Interviewer: The target is an AbrB/MazE/SpoVT family DNA-binding domain-containing protein from Bacillus: MTIIKKIDKNGQITIPKDMLRELNFKDGLFVSVYRRQHLIIIEQKVNDAVSQCVLRNGRVSVPVELRYLLKIDNFTRLEVNVCLSTQKVFIKPLLQ

The starting antibody Fv, numbered sequentially along each chain, is: VH: QVQLQESGPGLVAPSQSLSITCTVSGFSLTSSVVNWVRQPPGKGLEWLGMIAPRGKTYYNSALKSRLSISKDNSKSQVFLKMNSLHTDDTARYYCARHNRSSSYYWGQGTTLTVSS VL: DIVLTQSPASLSASVGETVTITCRASGNNFVEIAWYQQKQGKSPQLLVYSNTKTADGVPSRFSGSGSGTQYSLKINSLQPEDFGSYYCQHHMSDYSTFGGGTKLEIK

Structure prediction before any mutation:
Amino acid sequence: MTIIKKIDKNGQITIPKDMLRELNFKDGLFVSVYRRQHLIIIEQKVNDAVSQCVLRNGRVSVPVELRYLLKIDNFTRLEVNVCLSTQKVFIKPLLQ
Amino acid sequence: QVQLQESGPGLVAPSQSLSITCTVSGFSLTSSVVNWVRQPPGKGLEWLGMIAPRGKTYYNSALKSRLSISKDNSKSQVFLKMNSLHTDDTARYYCARHNRSSSYYWGQGTTLTVSS
Amino acid sequence: DIVLTQSPASLSASVGETVTITCRASGNNFVEIAWYQQKQGKSPQLLVYSNTKTADGVPSRFSGSGSGTQYSLKINSLQPEDFGSYYCQHHMSDYSTFGGGTKLEIK
């Protein structure tokens, strides 16, 4: 099931609550947010990374570097999906 | 230590139903996804379906009408049910858990033979 | 659904040779490839995940590569214990699928 979202004015994306529930991602979870090719990946943080992102009120900040590299602004449509087996959220910017 | 062990009937007649149990230890079914995979003799791996921590199930679209996956979190058991068996369903059946970062744990599998 | 086309279906090589097994995806949306080794009579064992990341305890002679729709598993300097079958796998939110497999025989 594909869900479309946008980045808000604070650089955050809201992850659908059904996806968070299926992943069992709870408020306050530390997450890693990174790029793979044209995708943004969100997963539970497993290492001490320099940058930290937190899942709060269903929202995750998308680092400004990733938004710049993938040319994401507040109008960019973002396709959100999950891989339950690997416990990852995949975000694909839709062109234009 | 993470372990998965499949148990099933071994031999079943065509048109009957199958029930295979995956008993797990070393992890909680409320925090992990469990997959079912089969392998016919001498053939490749075929994904059957999975059950998520909160109990939502997903199935191979070609087999969906005949499959049902469920679990009992308190008994640490996952169940695979398949209806209307054919001889083509003869295979080794595995349950498997993904590790998020680096390791993937399979059961040793259990063989199902569908024969009259 | 994404279909994985794995090649070759079988392969013979000598100890010390380098071999490459390929996996082609029918589309490039959300493609994330894992590679497994399966020895006869045994359960599959993870070699590579997330396209290029080697699993813990896997010898460095195994490496994954690829992007888009083309993915490869490379085995440098084959050892006798590398006999067996190899499978690529794709994971999605609501399904998973395997490539057809490659049987590796050592001359």

Designer: Every structure and binding change here is computed rather than measured.

Interviewer: What happens to binding with heavy-chain V33W and light-chain F30Y together?

Designer: It likely goes down. Heavy-chain Val33 rests against target Leu84 and Ser85, while light-chain Phe30 lies across target Leu39, Glu79, Asn81, Phe90 and Lys92. The variant has no reliable pose. Tryptophan's bulk or tyrosine's hydroxyl could disturb these fits, but I can't separate them.

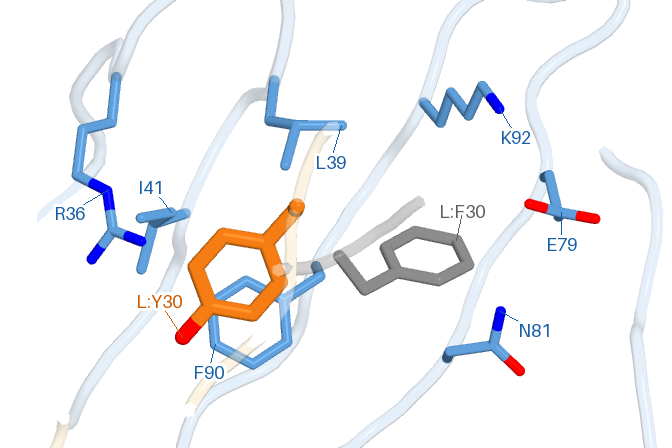
Light-chain F30Y near target Leu39, Asn81 and Phe90, with the old side chain gray, the new one orange and target residues blue. Each close-up shows one of several predicted models, with close polar atoms joined by dashes; a bond that most other predictions lack is treated as absent in the text.

Interviewer: Does heavy-chain K56E, in CDR-H2, make this a weaker binder?

Designer: Yes, it is predicted to be weaker. Lysine only grazes target Glu22, but glutamate would put two negative charges close together. That may be why no clear binding arrangement emerges.

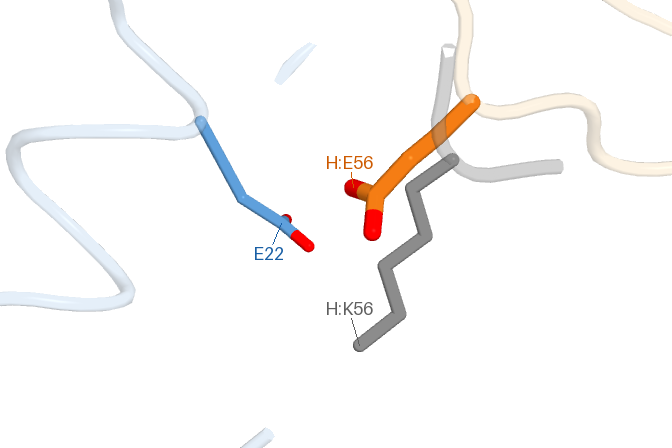
Heavy-chain K56E beside target Glu22.

Interviewer: Does binding rise after light-chain E32Y plus N51Y?

Designer: No, it is expected to fall. Light-chain Glu32, in CDR-L1, forms salt bridges with target Arg36 and Lys88, whereas light-chain Asn51 just brushes that arginine. The variant's placement is uncertain. I suspect the missing charge, though both swaps also add bulk.

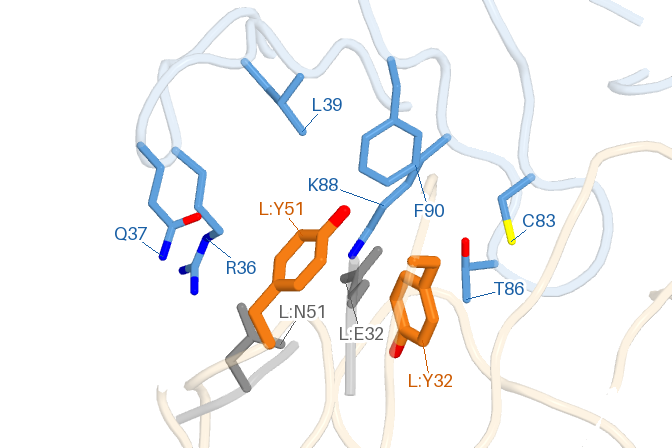
Light-chain E32Y and N51Y near target Arg36, Lys88 and Phe90.

Interviewer: Is light-chain S50D, in CDR-L2, an upgrade or a downgrade?

Designer: Neither; the prediction is a sideways move. Serine's hydrogen bond to target Lys88 becomes a salt bridge. Other contacts drop away, including a backbone bond between light-chain Ser93 and target Val82, perhaps offsetting the attraction. Serine stays.

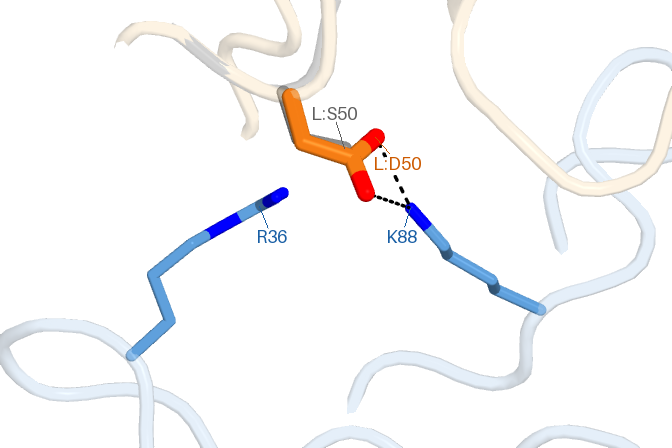
Light-chain S50D with target Arg36 and Lys88.

Interviewer: What happens to binding in the heavy-chain R54W variant?

Designer: It likely drops. This CDR-H2 arginine leans on target Arg21 and Glu22, despite sharing a positive charge with Arg21. Tryptophan removes that repulsion, yet yields no dependable pose. Its rigid rings may be hard to accommodate.

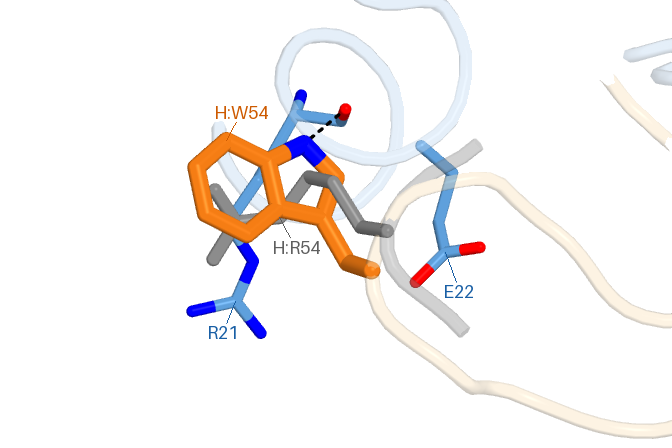
Heavy-chain R54W beside target Arg21 and Glu22.

Interviewer: Does light-chain E32G weaken binding?

Designer: Yes, the modelled binding is much weaker. Glycine can neither pair with target Arg36 and Lys88 nor press against target Phe90 as glutamate does. The complex is left unresolved, which suggests this side chain is an anchor.

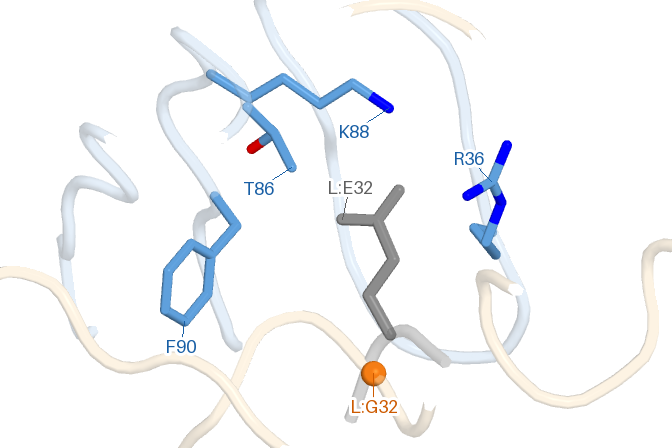
Light-chain E32G with target Arg36, Lys88 and Phe90.

Interviewer: Tell me whether binding rises after light-chain E32D.

Designer: No, it is predicted to stay flat. Aspartate keeps both salt bridges and the contact with target Phe90, and adds a hydrogen bond to target Thr86, although heavy-chain His98 lets go of target Ser85. Charge seems to matter more than length here. The baseline keeps glutamate.

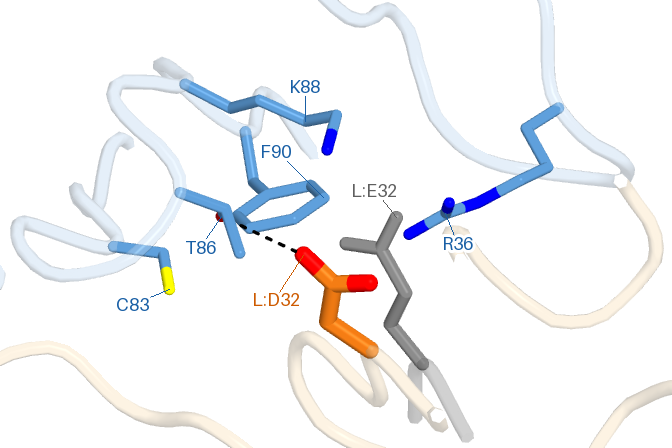
Light-chain E32D among target Arg36, Thr86, Lys88 and Phe90.

Interviewer: Is light-chain S93A, in CDR-L3, a step up or down?

Designer: Neither, by the prediction. Alanine gives up serine's side-chain hydrogen bonds to target Asn81 and Val82, but still nestles against Val82 and pairs with its backbone. The hydroxyl looks dispensable, though with nothing gained, serine remains.

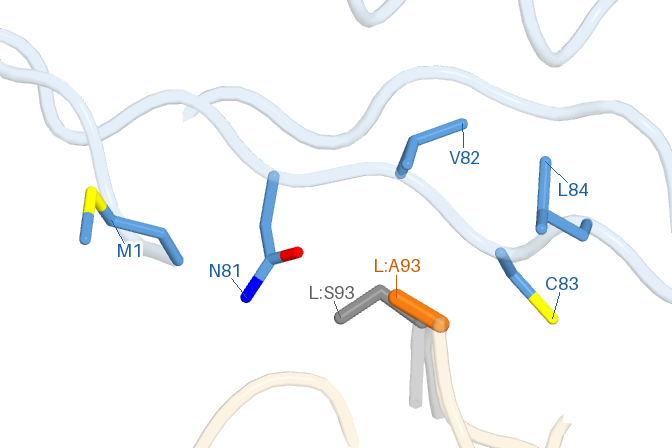
Light-chain S93A beside target Asn81 and Val82.

Interviewer: What does light-chain E32Y do to binding on its own?

Designer: It likely goes down sharply. No convincing pose appears, and a neutral ring cannot replace the salt bridges to target Arg36 and Lys88. With small glycine and large tyrosine both faring badly, lost charge is the simplest explanation.

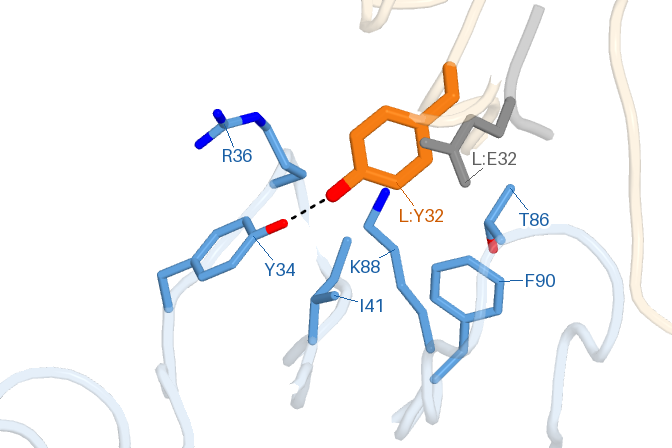
Light-chain E32Y near target Arg36, Lys88 and Phe90.

Interviewer: Do light-chain E32R and S50T together make a weaker binder?

Designer: Yes, far weaker in the prediction. Arginine would face the positive target Arg36 and Lys88, while threonine adds a methyl where serine bonds to that lysine. The docking is unclear. Repulsion fits the other swaps of light-chain Glu32, but threonine's share is unknown.

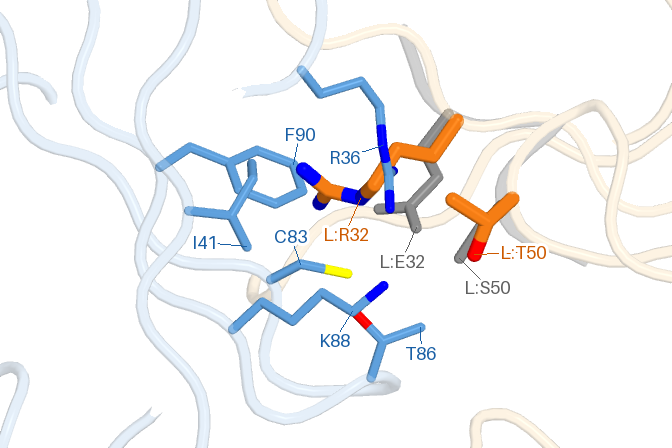
Light-chain E32R and S50T, laid onto the earlier design's pose, near target Arg36 and Lys88.

Interviewer: Does binding rise after heavy-chain R100G, in CDR-H3?

Designer: Yes, it is predicted to rise, and this becomes the baseline. Arginine hydrogen-bonds to target Gln44 and lies against Gln87; glycine merely skims target Thr86. Heavy-chain Thr30 gains a backbone hydrogen bond to target Asn24, while heavy-chain His98 loses its bond to target Ser85. That exchange hardly explains the gain, but a smaller, more flexible residue may let the loop settle.

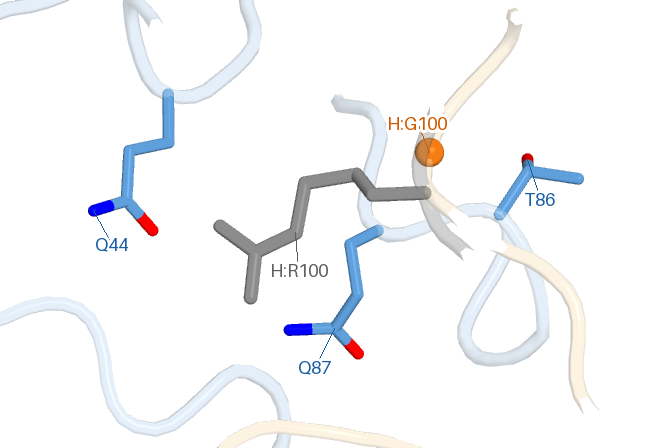
Heavy-chain R100G with target Gln44, Thr86 and Gln87.

Interviewer: Is heavy-chain S101D with light-chain F30L an upgrade or a downgrade?

Designer: Neither; computed binding is about level, so the baseline stands. Heavy-chain Ser101 scarcely reaches target Thr86 and Lys88. Aspartate makes a salt bridge to that lysine, but also approaches the negative target Glu43. Light-chain Leu30 gives up phenylalanine's contacts with target Leu39, Asn81 and Phe90, resting on Lys92 instead. Gains and losses may cancel.

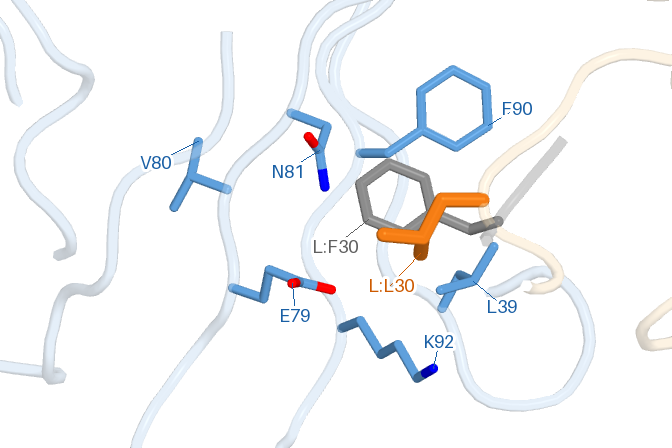
Light-chain F30L near target Leu39, Asn81, Phe90 and Lys92.

Interviewer: What happens to binding with heavy-chain S101W?

Designer: It likely falls a long way. Serine sits lightly beside target Thr86 and Lys88, and with tryptophan there is no trustworthy pose. A position that makes little contact may still lack room for a large ring.

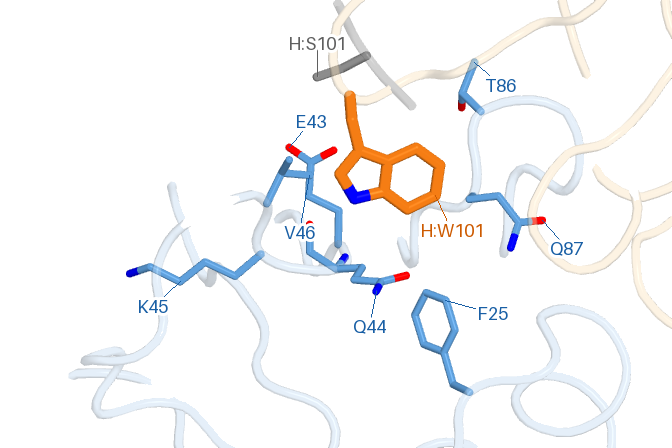
Heavy-chain S101W, laid onto the earlier design's pose, near target Glu43, Gln44, Thr86 and Gln87.

Interviewer: Does light-chain H91T, in CDR-L3, weaken the binder?

Designer: Yes, weaker binding is expected. Histidine fits against target Cys83, Ser85 and Thr86, where a strand runs into a loop. The threonine variant can't be placed reliably, and its short, branched side chain may match that surface poorly.

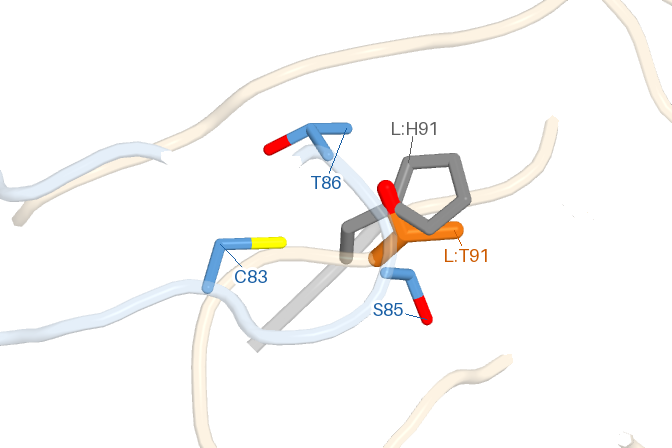
Light-chain H91T with target Cys83, Ser85 and Thr86.

Interviewer: Tell me whether binding rises after heavy-chain Y104I.

Designer: Yes, it rises in the prediction, and the swap joins the baseline. This CDR-H3 tyrosine has only a glancing contact with target Thr86, and isoleucine has no consistent contact at all. Heavy-chain Thr30 also loses its bond to target Asn24. The contacts don't account for the improvement; loop shape might.

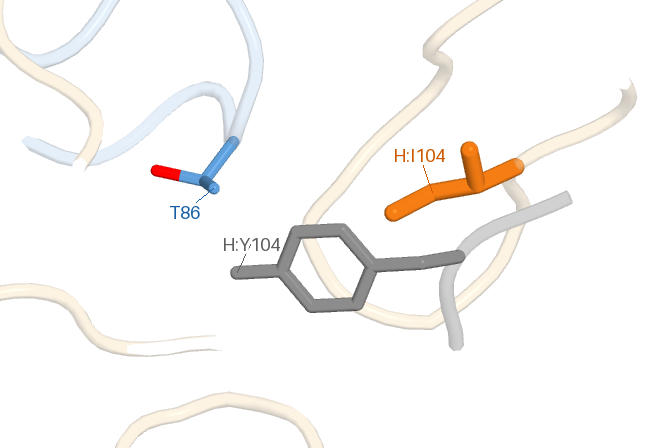
Heavy-chain Y104I with target Thr86.

Interviewer: Is heavy-chain V33R, in CDR-H1, an upgrade or a downgrade?

Designer: A large predicted downgrade. Valine offers a compact, nonpolar surface to target Leu84 and Ser85, and arginine leaves the binding arrangement in doubt. The space probably suits a small side chain, which would also fit the earlier pair containing tryptophan here.

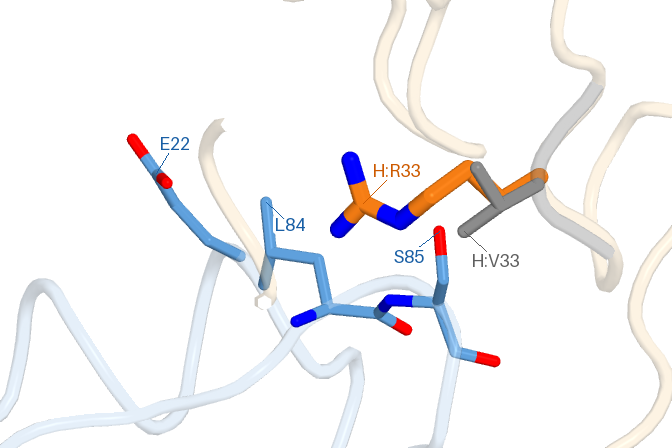
Heavy-chain V33R, laid onto the earlier design's pose, near target Glu22, Leu84 and Ser85.

Interviewer: What happens to binding with heavy-chain R54A plus light-chain D94T?

Designer: It likely goes up, and both swaps carry forward. In the baseline, heavy-chain Arg54 lies near the positive target Arg21 and Lys26. Alanine makes no lasting contact, and neighbouring heavy-chain Pro53 now meets target Asn24. Light-chain residue 94 only brushes target Met1, before and after. Easing repulsion without tryptophan's bulk is a plausible reason, but neither swap is tested alone.

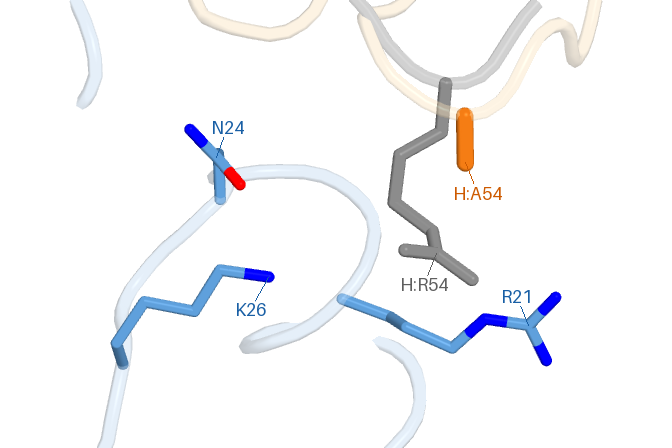
Heavy-chain R54A near target Arg21, Asn24 and Lys26.

Interviewer: Does light-chain H91F make this a weaker binder?

Designer: Yes, it is modelled as weaker. Phenylalanine keeps the contact with target Cys83 but trades Thr86 for Ser85. Light-chain Met92 leaves target Asn81, and the backbone bond of light-chain Ser93 moves from target Val82 to Leu84. With threonine also losing out, histidine's particular size and polarity may be what seats this loop.

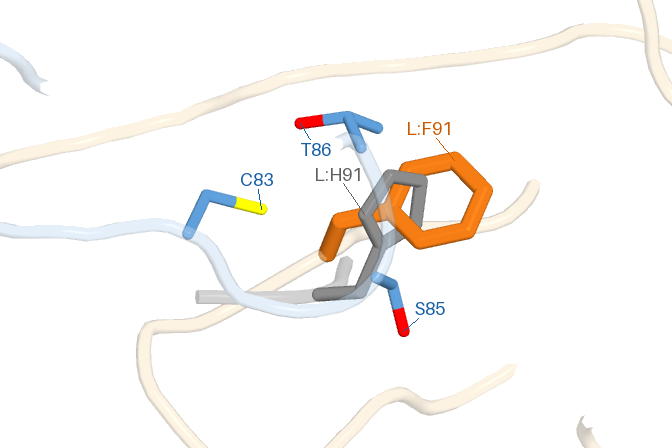
Light-chain H91F with target Cys83, Ser85 and Thr86.

Interviewer: Which design comes out best overall?

Designer: The one carrying heavy-chain R54A, R100G and Y104I with light-chain D94T. It has a confidently modelled interface and is predicted to bind far better than the start: VH: QVQLQESGPGLVAPSQSLSITCTVSGFSLTSSVVNWVRQPPGKGLEWLGMIAPAGKTYYNSALKSRLSISKDNSKSQVFLKMNSLHTDDTARYYCARHNGSSSIYWGQGTTLTVSS VL: DIVLTQSPASLSASVGETVTITCRASGNNFVEIAWYQQKQGKSPQLLVYSNTKTADGVPSRFSGSGSGTQYSLKINSLQPEDFGSYYCQHHMSTYSTFGGGTKLEIK

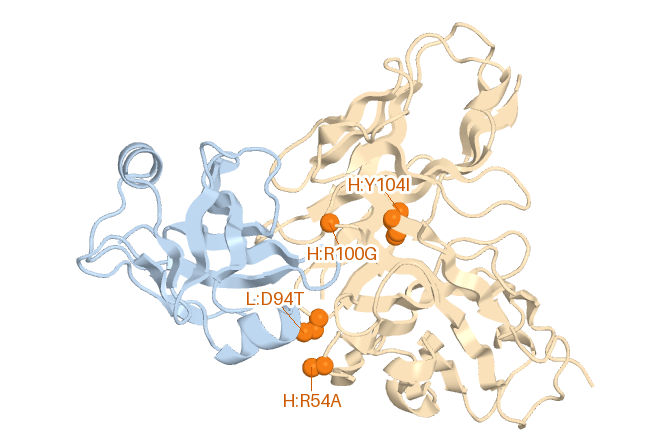
The whole final complex, with the target pale blue, the binder pale orange and side chains that differ from the start as orange spheres.

Interviewer: What does this target want from a binder?

Designer: Above all, the predictions favor an acidic side chain at light-chain 32, either glutamate or aspartate, paired with target Arg36 and Lys88. Serine or aspartate at light-chain 50 also engages that lysine.

They favor compact valine at heavy-chain 33 against target Leu84 and Ser85, histidine at light-chain 91 against target Cys83 and Thr86, and lysine at heavy-chain 56, which ends up in a salt bridge with target Glu22. Light-chain Phe30 covers the patch around target Leu39 and Phe90, though its importance is never isolated. Light-chain 93 pairs with the backbone of target Val82 as either serine or alanine.

At the edges, they lean toward less bulk: glycine at heavy-chain 100, isoleucine at heavy-chain 104 and, less certainly, alanine at heavy-chain 54. They argue against large side chains at heavy-chain 33 and 101, tryptophan at heavy-chain 54, an acid facing target Glu22, and any loss of the negative charge at light-chain 32.